Mutating a minibinder against a crayfish C-type lectin domain

A helical lysine stands out in this site on a C-type lectin domain-containing protein from Cherax quadricarinatus, because it offers the starting binder both a charged side chain and a backbone edge. Around it lie aromatic residues and proline-rich loops. All structures and outcomes here reflect how a prediction model sees the interface, and none comes from an experiment.

Target sequence: MLFGVLTSPAWASNECHAPFELLLDEFCVHVKVTAPPEGSGQPLRWAEARAECIKLGGDLAVVGRTEKLQAISHYIDKSLPAWASKFIFWAGGHRIGSSPWKWTNGRQINLKSHVWTPSRPDKTTENRYTMVVPVDEVYNRFYLQDYREDQVAPAFICEKGES

Starting binder, 89 residues: MRIDLELVRRSIREGLEFAGYPDIRDLRLVELSRDGLTAVFEVIASSPTGTRTFRVVVVFDPRDNLYTFRLYNERGDIIFMWVLPRVRR

Structure prediction before any mutation:
């Protein structure tokens, strides 16, 4: 009955189990690198990265709020300082065909959100997946951008307990 | 704005080093698009198992002021990607 006693939604905001860490007293997030120099494997496609997050008990992260993106950005800078300005990270936004963009939790993505690079998402229907990418703009260090299925990233952002 | 080839060459060497190929024997521009926003480089690198040939495709997006680099092996598979943002002042 452990889950039942503390099933109120606060468990994601107060405690995170390894390898997840608590950000903003609210989000359980894990940033994983699979490619050199930090990892020993290879860059992954979006679906492969999602599978890794699911193995850890979460999913690819929902990054639809500016404050959350900024907290994740700070965490990345602290955790990966040597390459923070060059790494790209799969996130939980995706689409199927011409369908609306959705997060892994099924919620529709706000295309006017400031988490997007101002030029994104692109008009093309070839882009199916989202990454967090360093763009060095005035308001955010990292932004959401849309990418094709055949592209790879050395890293990805997992989240546990997001509803 | 167009690709800054000197900046790109430095970033390619850094990216190759991070991908595990620090010993670059040759880095040659083989294609530059008419708009100057896409460049293709051929890279010859030494490794413990012999000489390796790679291609790096560089795309500059002036809307985002961002370079994106894709590293391809001899078979044409993408084996690494990285970016280089340009600081605006």
């Amino acid at each position: 009955m452990l889950f039942g006693v503390l099933t109120s939604p606060a468990w994601a905001s107060n405690e995170c189990h390894a390898p997840f860490e608590l950000l903003l007293d609210e989000f359980c997030v894990h940033v994983k690198v699979t490619a050199p120099p930090e990892g020993s494997g290879q860059p992954l496609r979006w679906a492969e990265a999602r599978a890794e997050c699911i193995k850890l008990g979460g999913d690819l992260a929902v990054v639809g709020r500016t404050e959350k993106l900024q907290a994740i950005s700070h965490y990345i800078d602290k955790s990966l300082p040597a390459w923070a300005s060059k790494f790209i990270f799969w996130a939980g936004g995706h689409r199927i065909g011409s369908s609306p963009w959705k997060w892994t939790n099924g919620r529709q993505i706000n295309l006017k959100s400031h988490v997007w690079t101002p030029s994104r998402p692109d008009k093309t229907t070839e882009n199916r997946y989202t990454m967090v990418v360093p763009v060095d703009e005035v308001y955010n260090r990292f932004y959401l951008q849309d990418y094709r299925e055949d592209q790879v990233a050395p890293a990805f952002i997992c989240e546990k307990g997001e509803s | 704005m167009r690709i800054d080839l000197e900046l790109v060459r430095r970033s390619i060497r850094e990216g190759l080093e991070f991908a595990g190929y620090p010993d670059i024997r040759d880095l040659r521009l083989v294609e530059l698009s008419r708009d100057g926003l896409t460049a293709v480089f051929e890279v010859i690198a030494s490794s413990p198992t012999g000489t390796r040939t790679f291609r790096v495709v560089v795309v500059f997006d002036p809307r985002d002021n961002l370079y994106t680099f894709r590293l391809y092996n001899e078979r044409g598979d993408i084996i690494f990607m990285w970016v280089l943002p340009r600081v605006r002042r």

The lysine is the target's Lys86, which forms a salt bridge with Glu14 in the binder's first helix and a backbone hydrogen bond with Val83 in its fifth strand. The binder's Phe18, Phe80, Met81 and Pro85 add nonpolar contacts, and its Asp64 meets a polar patch around the target's Ser119. Each design mutates the best binder so far, called the reference, and is compared with it.

Design 1. Changing proline 85 to threonine, in the fifth strand, gives a poorer predicted binder. The proline rests against the target's Pro134 and Val135. Threonine keeps the Val135 contact and hydrogen bonds to the backbone of Pro134 and Asp136, but the binder shifts, and its Phe18 leaves the target's Pro37. The new bonds apparently do not repay the altered fit.

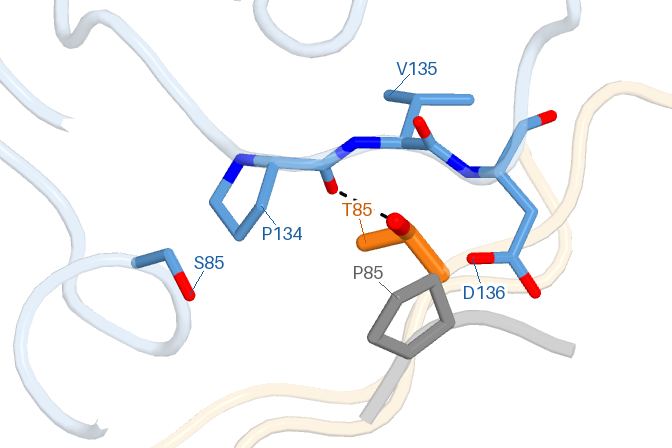
Proline 85 to threonine near the target's Pro134, Val135 and Asp136, with the old side chain gray, the new one orange and target residues blue. These views use one predicted model apiece and draw its polar contacts as dashes; the text follows the consensus of the predictions, so the two can differ.

Design 2. With leucine 66 to tyrosine and valine 83 to aspartate, the design falls far behind in the prediction. It has no reliable placement on the target. The binder's Val83 lies against the target's Ile88, Val133 and Pro134, where a carboxylate would probably be costly to bury. Tyrosine might also crowd the fourth strand, where leucine only grazes Val133.

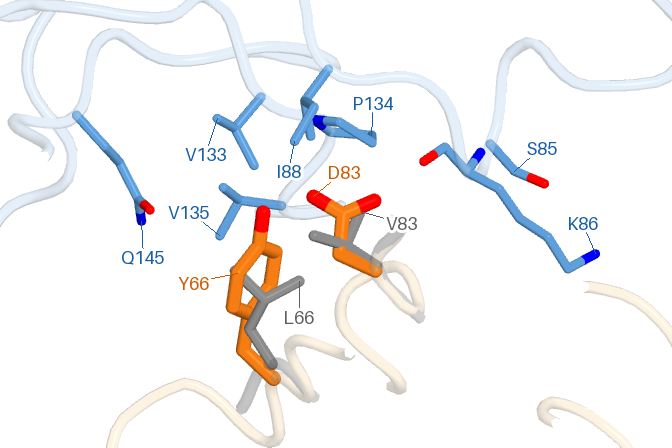
Leucine 66 to tyrosine and valine 83 to aspartate, overlaid on the reference pose, with the target's Lys86, Ile88, Val133 and Pro134.

Design 3. Glutamate 14 to proline, isoleucine 78 to threonine and isoleucine 79 to glutamate make a much poorer predicted binder. The model cannot settle on a binding mode. Proline removes the charge that pairs with the target's Lys86 and may disrupt the helix. Both isoleucines have only marginal target contacts, so their part is unclear.

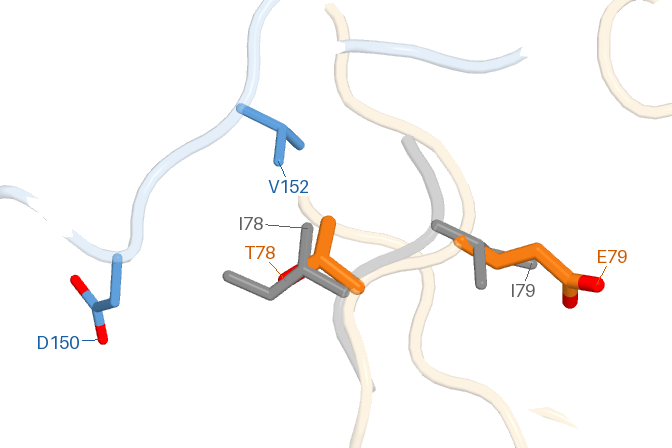
Isoleucine 78 to threonine and isoleucine 79 to glutamate, with the target's Asp150 and Val152.

Design 4. Phenylalanine 18 to tryptophan, methionine 81 to valine and tryptophan 82 to glutamate come out far behind in the prediction. The complex becomes uncertain. In the reference, the binder's Met81 reaches the target's Ile88, Tyr147, Gln151 and Val152, a span that valine is probably too short to cover. Extra bulk at 18 or the loss of the large ring at 82 could also matter.

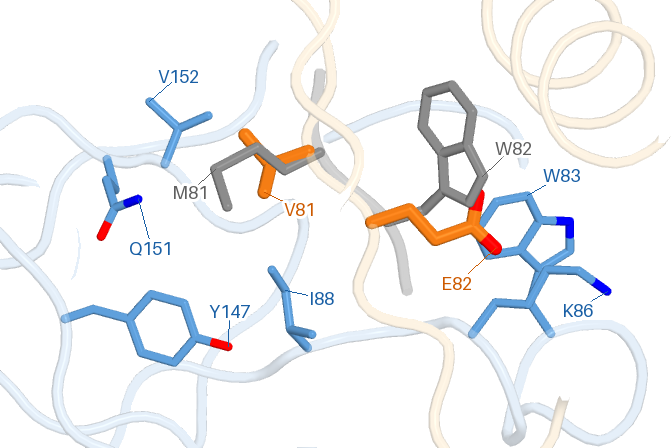
Methionine 81 to valine and tryptophan 82 to glutamate, overlaid on the reference pose, with the target's Trp83, Ile88, Tyr147 and Val152.

Design 5. The prediction puts phenylalanine 18 to aspartate with valine 59 to threonine far behind. No dependable pose emerges. The binder's Phe18 sits against the rings of the target's Pro37 and Trp83, poor partners for a small acid. Its Val59 makes no consistent target contact, so position 18 is the likelier cause.

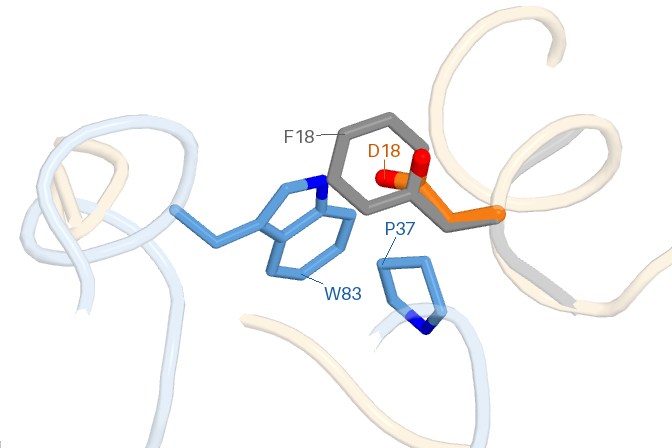
Phenylalanine 18 to aspartate, overlaid on the reference pose, with the target's Pro37 and Trp83.

Design 6. Phenylalanine 18 to tyrosine with aspartate 61 to glutamate comes out far ahead in the prediction. Tyrosine keeps the target's Pro37 and Trp83 and adds Phe87, which suggests fuller coverage of this aromatic patch. Position 61, in the third strand, goes from brushing the target's Arg120 to having no stable partner. Elsewhere, the binder's Arg70 moves from the like-charged Arg148 of the target to a hydrogen bond with Gln151. Neither mutation can be credited alone, and both pass into the new reference.

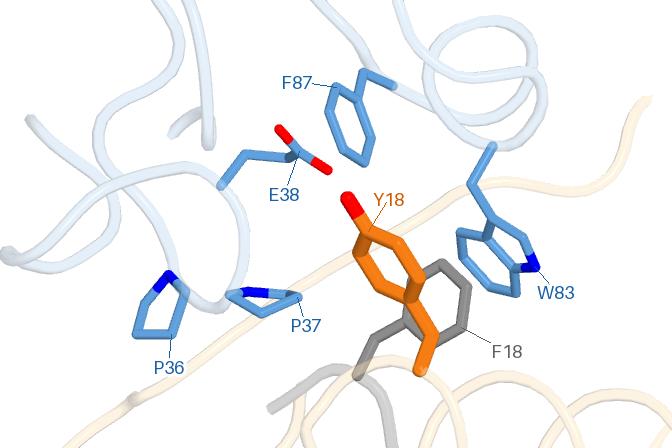
Phenylalanine 18 to tyrosine, with the target's Pro37, Trp83 and Phe87.

Design 7. Alanine 19 to isoleucine and isoleucine 78 to tryptophan yield a much poorer predicted binder. Isoleucine stays at the fringe of the target's Pro37, while tryptophan extends the loop's contact from the target's Val152 to Asp150 and Gln151. The binder's Met81 loses the target's Pro154, but the contacts do not explain so large a decline.

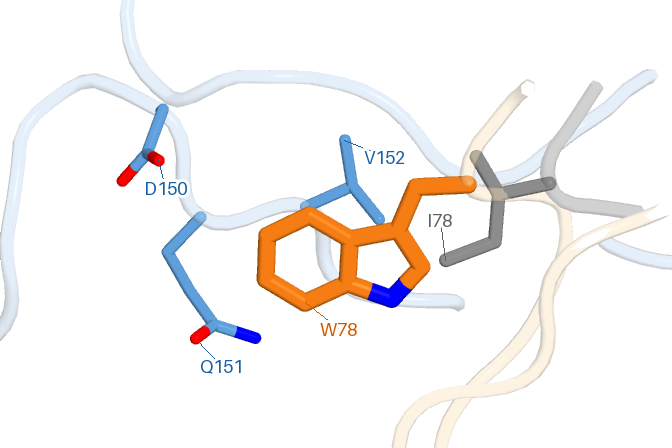
Isoleucine 78 to tryptophan, with the target's Asp150, Gln151 and Val152.

Design 8. Valine 83 to alanine, on its own, is a better predicted binder. Alanine retains the backbone hydrogen bond to the target's Lys86 and still touches Ile88 and Pro134. The binder's Pro85 now reaches the target's Asp136, and its Arg88 forms a salt bridge with Glu137. A smaller nonpolar side chain may let this end of the strand seat more easily. This design becomes the reference.

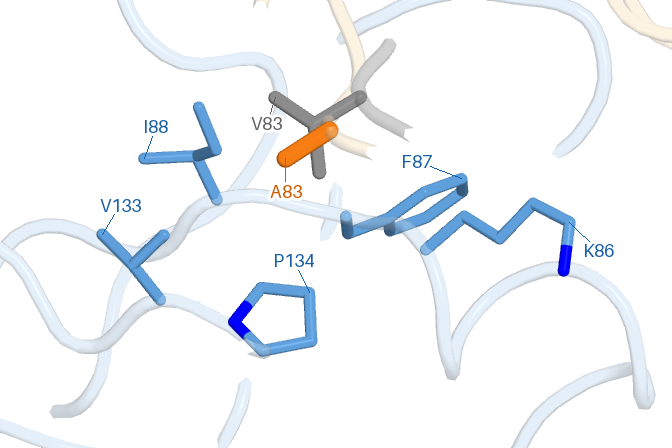
Valine 83 to alanine, with the target's Lys86, Ile88 and Pro134.

Design 9. Tyrosine 18 to leucine, alanine 83 to valine and proline 85 to valine leave the design far behind in the prediction. The binder shifts. Leucine keeps the target's Trp83 but trades Pro37 and Phe87 for Ala82 and Lys86. The binder's Val83 keeps its backbone bond, yet both it and Val85 lose the target's Pro134. The shift echoes design 1 and may again reflect the missing proline, although the set also undoes the gain of design 8.

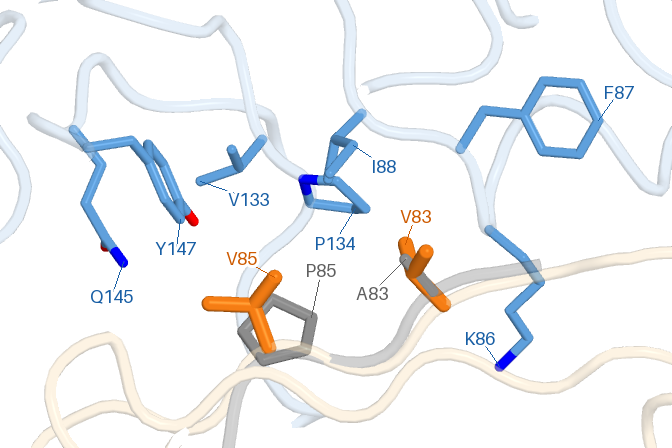
Proline 85 to valine and alanine 83 to valine, with the old binder overlaid on the new pose, near the target's Lys86, Ile88, Val133 and Pro134.

Design 10. Tyrosine 18 to methionine, arginine 70 to glutamate and phenylalanine 80 to tyrosine come out ahead in the prediction. Methionine holds the target's Pro37 and Phe87 and exchanges Trp83 for Lys86. Glutamate keeps the hydrogen bond to the target's Gln151 and adds a salt bridge to Arg148. The binder's Tyr80 gives up the target's Trp83, Phe87 and Pro154, but lies against Ala35 and Pro43 and hydrogen bonds to the Pro36 backbone. Either new polar interaction could contribute, and all three mutations are carried forward.

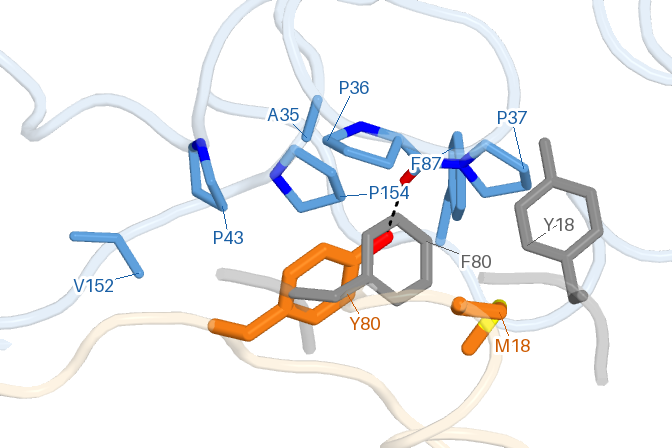
Phenylalanine 80 to tyrosine and tyrosine 18 to methionine, with the target's Ala35, Pro36, Pro37, Pro43 and Phe87.

Design 11. Aspartate 64 to threonine with tryptophan 82 to alanine is a far poorer predicted binder. Its position on the target is unresolved. In the reference, the binder's Asp64 hydrogen bonds from its loop to the target's Thr117, Ser119 and Gln145, a network that threonine is unlikely to reproduce. The binder's Trp82 only skims the target but might support the binder's own fold.

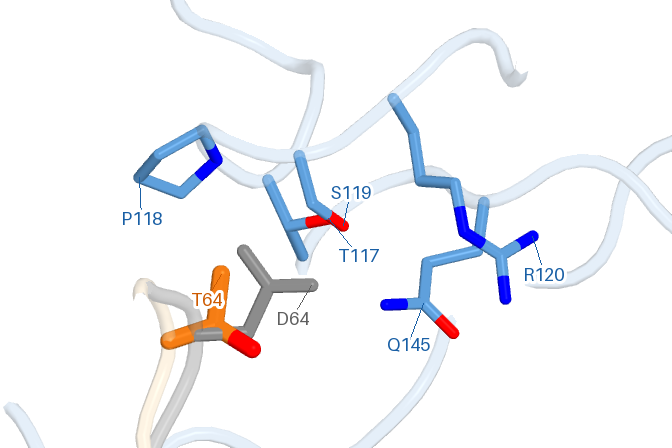
Aspartate 64 to threonine, overlaid on the reference pose, with the target's Thr117, Ser119 and Gln145.

Design 12. Aspartate 64 to phenylalanine, isoleucine 79 to valine and tyrosine 80 to phenylalanine fall far behind in the prediction. The ring at 64 lies against the target's Thr117, Pro118 and Val135 but makes none of the aspartate's hydrogen bonds. Position 80 loses its bond to the target's Pro36, and position 79 remains peripheral. Since earlier references carry Phe80, the change at 64 is the stronger suspect.

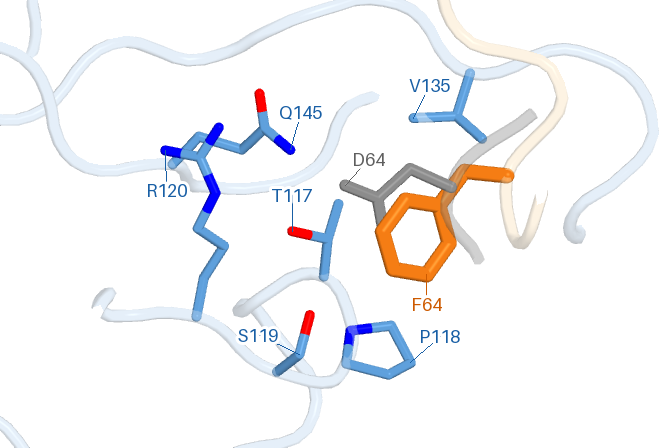
Aspartate 64 to phenylalanine, with the target's Thr117, Pro118, Ser119 and Val135.

Design 13. A much poorer predicted binder results from glutamate 14 to asparagine with proline 85 to isoleucine. The model finds no convincing arrangement. Neutral asparagine cannot form the salt bridge to the target's Lys86, and isoleucine lacks the rigid ring that rests on the target's Pro134, Val135 and Asp136. Either loss could be responsible.

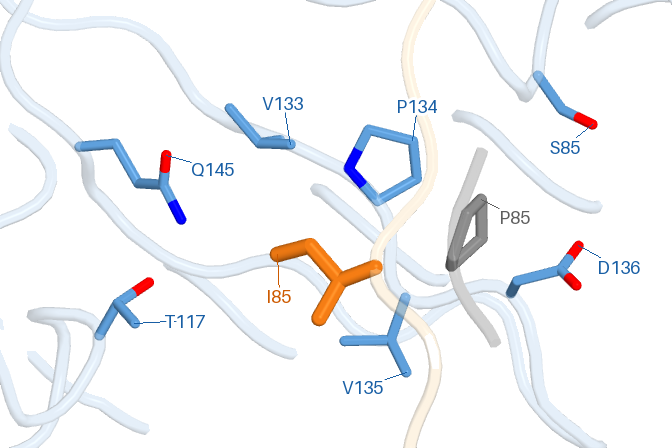
Proline 85 to isoleucine, with the target's Pro134, Val135 and Asp136.

Design 14. Aspartate 64 to alanine with tyrosine 80 to leucine comes out far behind in the prediction. Alanine makes only faint contact around the target's Thr117, and leucine merely grazes Ala35 and Pro43. Both positions lose their hydrogen bonds, and a new one from the binder's Arg63 to the target's Ser119 apparently cannot compensate.

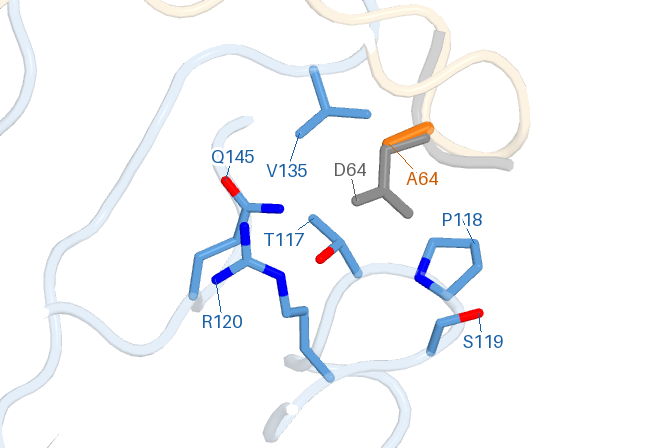
Aspartate 64 to alanine, with the target's Thr117, Ser119 and Gln145.

Design 15. Aspartate 64 to glycine, tyrosine 72 to arginine and valine 87 to methionine give a far poorer predicted binder. Glycine leaves the target's polar patch, and the new arginine in the fourth strand brings positive charge near the target's Arg148. Both changes plausibly outweigh methionine's closer contact with the target's Asp136.

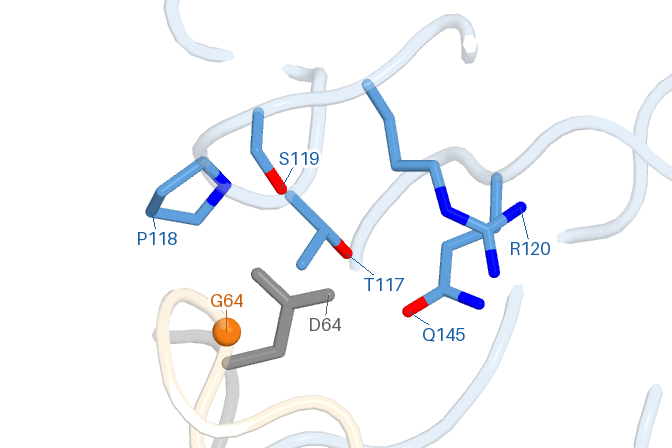
Aspartate 64 to glycine, with the target's Thr117, Ser119 and Gln145.

Design 16. Methionine 18 to tyrosine, methionine 81 to aspartate and arginine 86 to proline put the design far behind in the prediction. No trustworthy complex forms in the model. Tyrosine at 18 serves well in earlier references, and the binder's Arg86 has no regular target partner, although proline could constrain that loop. The likeliest cause is the acid at 81, facing the target's largely nonpolar Ile88, Tyr147 and Val152.

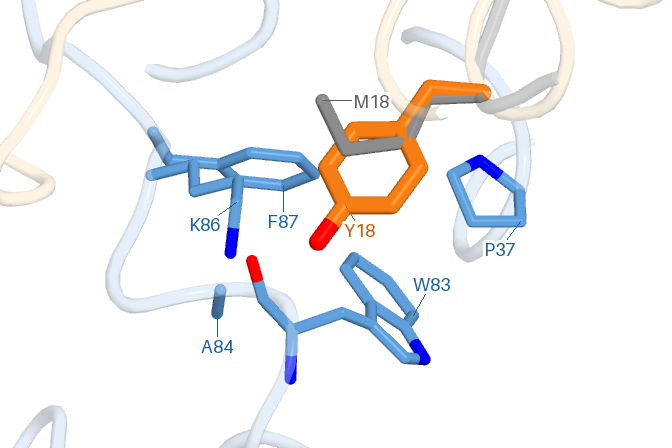
Methionine 18 to tyrosine, overlaid on the reference pose, with the target's Pro37, Trp83, Lys86 and Phe87.

Design 17. Glutamate 70 to lysine alone makes a much poorer predicted binder. The salt bridge to the target's Arg148 disappears, and the hydrogen bond to Gln151 fades to a light touch. The binder's Asp64 also rearranges, losing its hydrogen bond to the target's Thr117 while pairing with Arg120. This single mutation supports a preference for negative charge at 70, though earlier references tolerate arginine, which can still bond to Gln151.

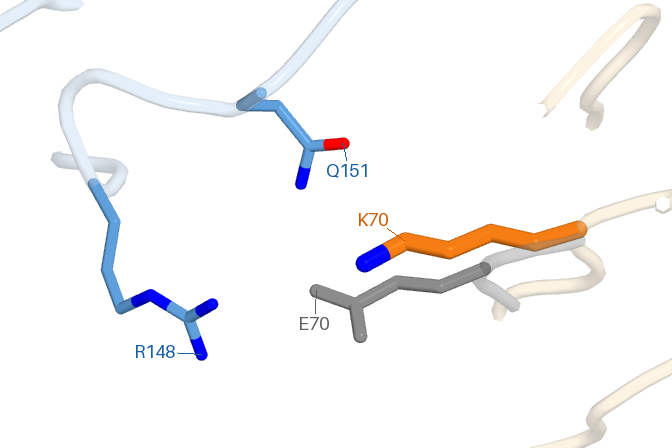
Glutamate 70 to lysine, with the target's Arg148 and Gln151.

Design 18. Glutamate 14 to valine, arginine 63 to alanine and glutamate 70 to isoleucine come out far behind in the prediction. The binder adopts a different pose. Positions 14 and 63 lose the target's Lys86 and Ser119, respectively, and position 70 leaves Arg148 and Gln151 to end up just touching Lys86. These charged residues may together help orient the binder.

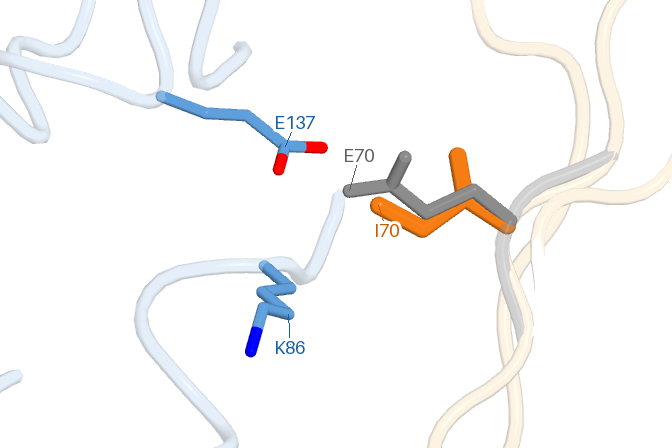
Glutamate 70 to isoleucine, with the old binder overlaid on the new pose, near the target's Lys86 and Glu137.

Design 10 is the best overall and is a far better predicted binder than the start, with a confidently modelled interface. It differs from the start at Met18, Glu61, Glu70, Tyr80 and Ala83. In this complex, the binder's Glu61 also hydrogen bonds to the target's Ser119 and forms a salt bridge with Arg120.

Final binder: MRIDLELVRRSIREGLEMAGYPDIRDLRLVELSRDGLTAVFEVIASSPTGTRTFRVVVVFEPRDNLYTFELYNERGDIIYMWALPRVRR

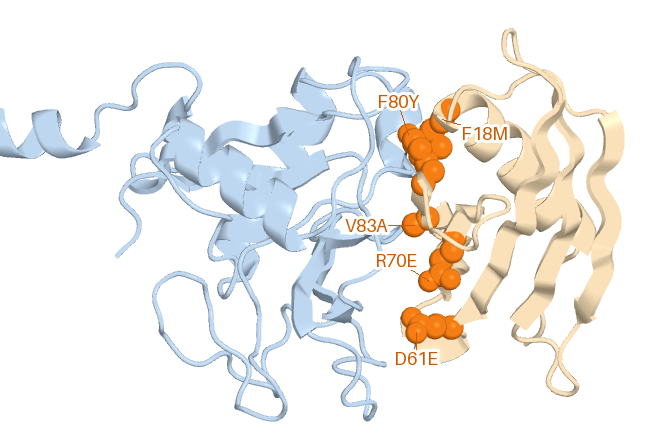
The final complex, with the target pale blue, the binder pale orange and side chains that differ from the start as orange spheres.

The predictions favor a binder that lays a largely nonpolar strand across this site. That strand carries an aromatic ring at 80 beside the target's Ala35, a long hydrophobic side chain at 81 against Ile88 and Tyr147, a small one at 83 where the backbone pairs with Lys86, and proline at 85 against Pro134. Binder position 18 suits methionine or tyrosine, reaching the target's Pro37 and Phe87.

Around this core, the predictions favor acids: glutamate at 14 for the target's Lys86, aspartate at 64 for Thr117, Ser119 and Gln145, and glutamate at 70 for Arg148 and Gln151. Single mutations support the choices at 70, 83 and 85, while the rest are inferred from combined changes. The predictions argue against acids at the nonpolar positions 18, 81 and 83, positive charge near the target's Arg148, replacing the binder's Pro85, and trading the hydrogen bonds of its Asp64 for nonpolar bulk.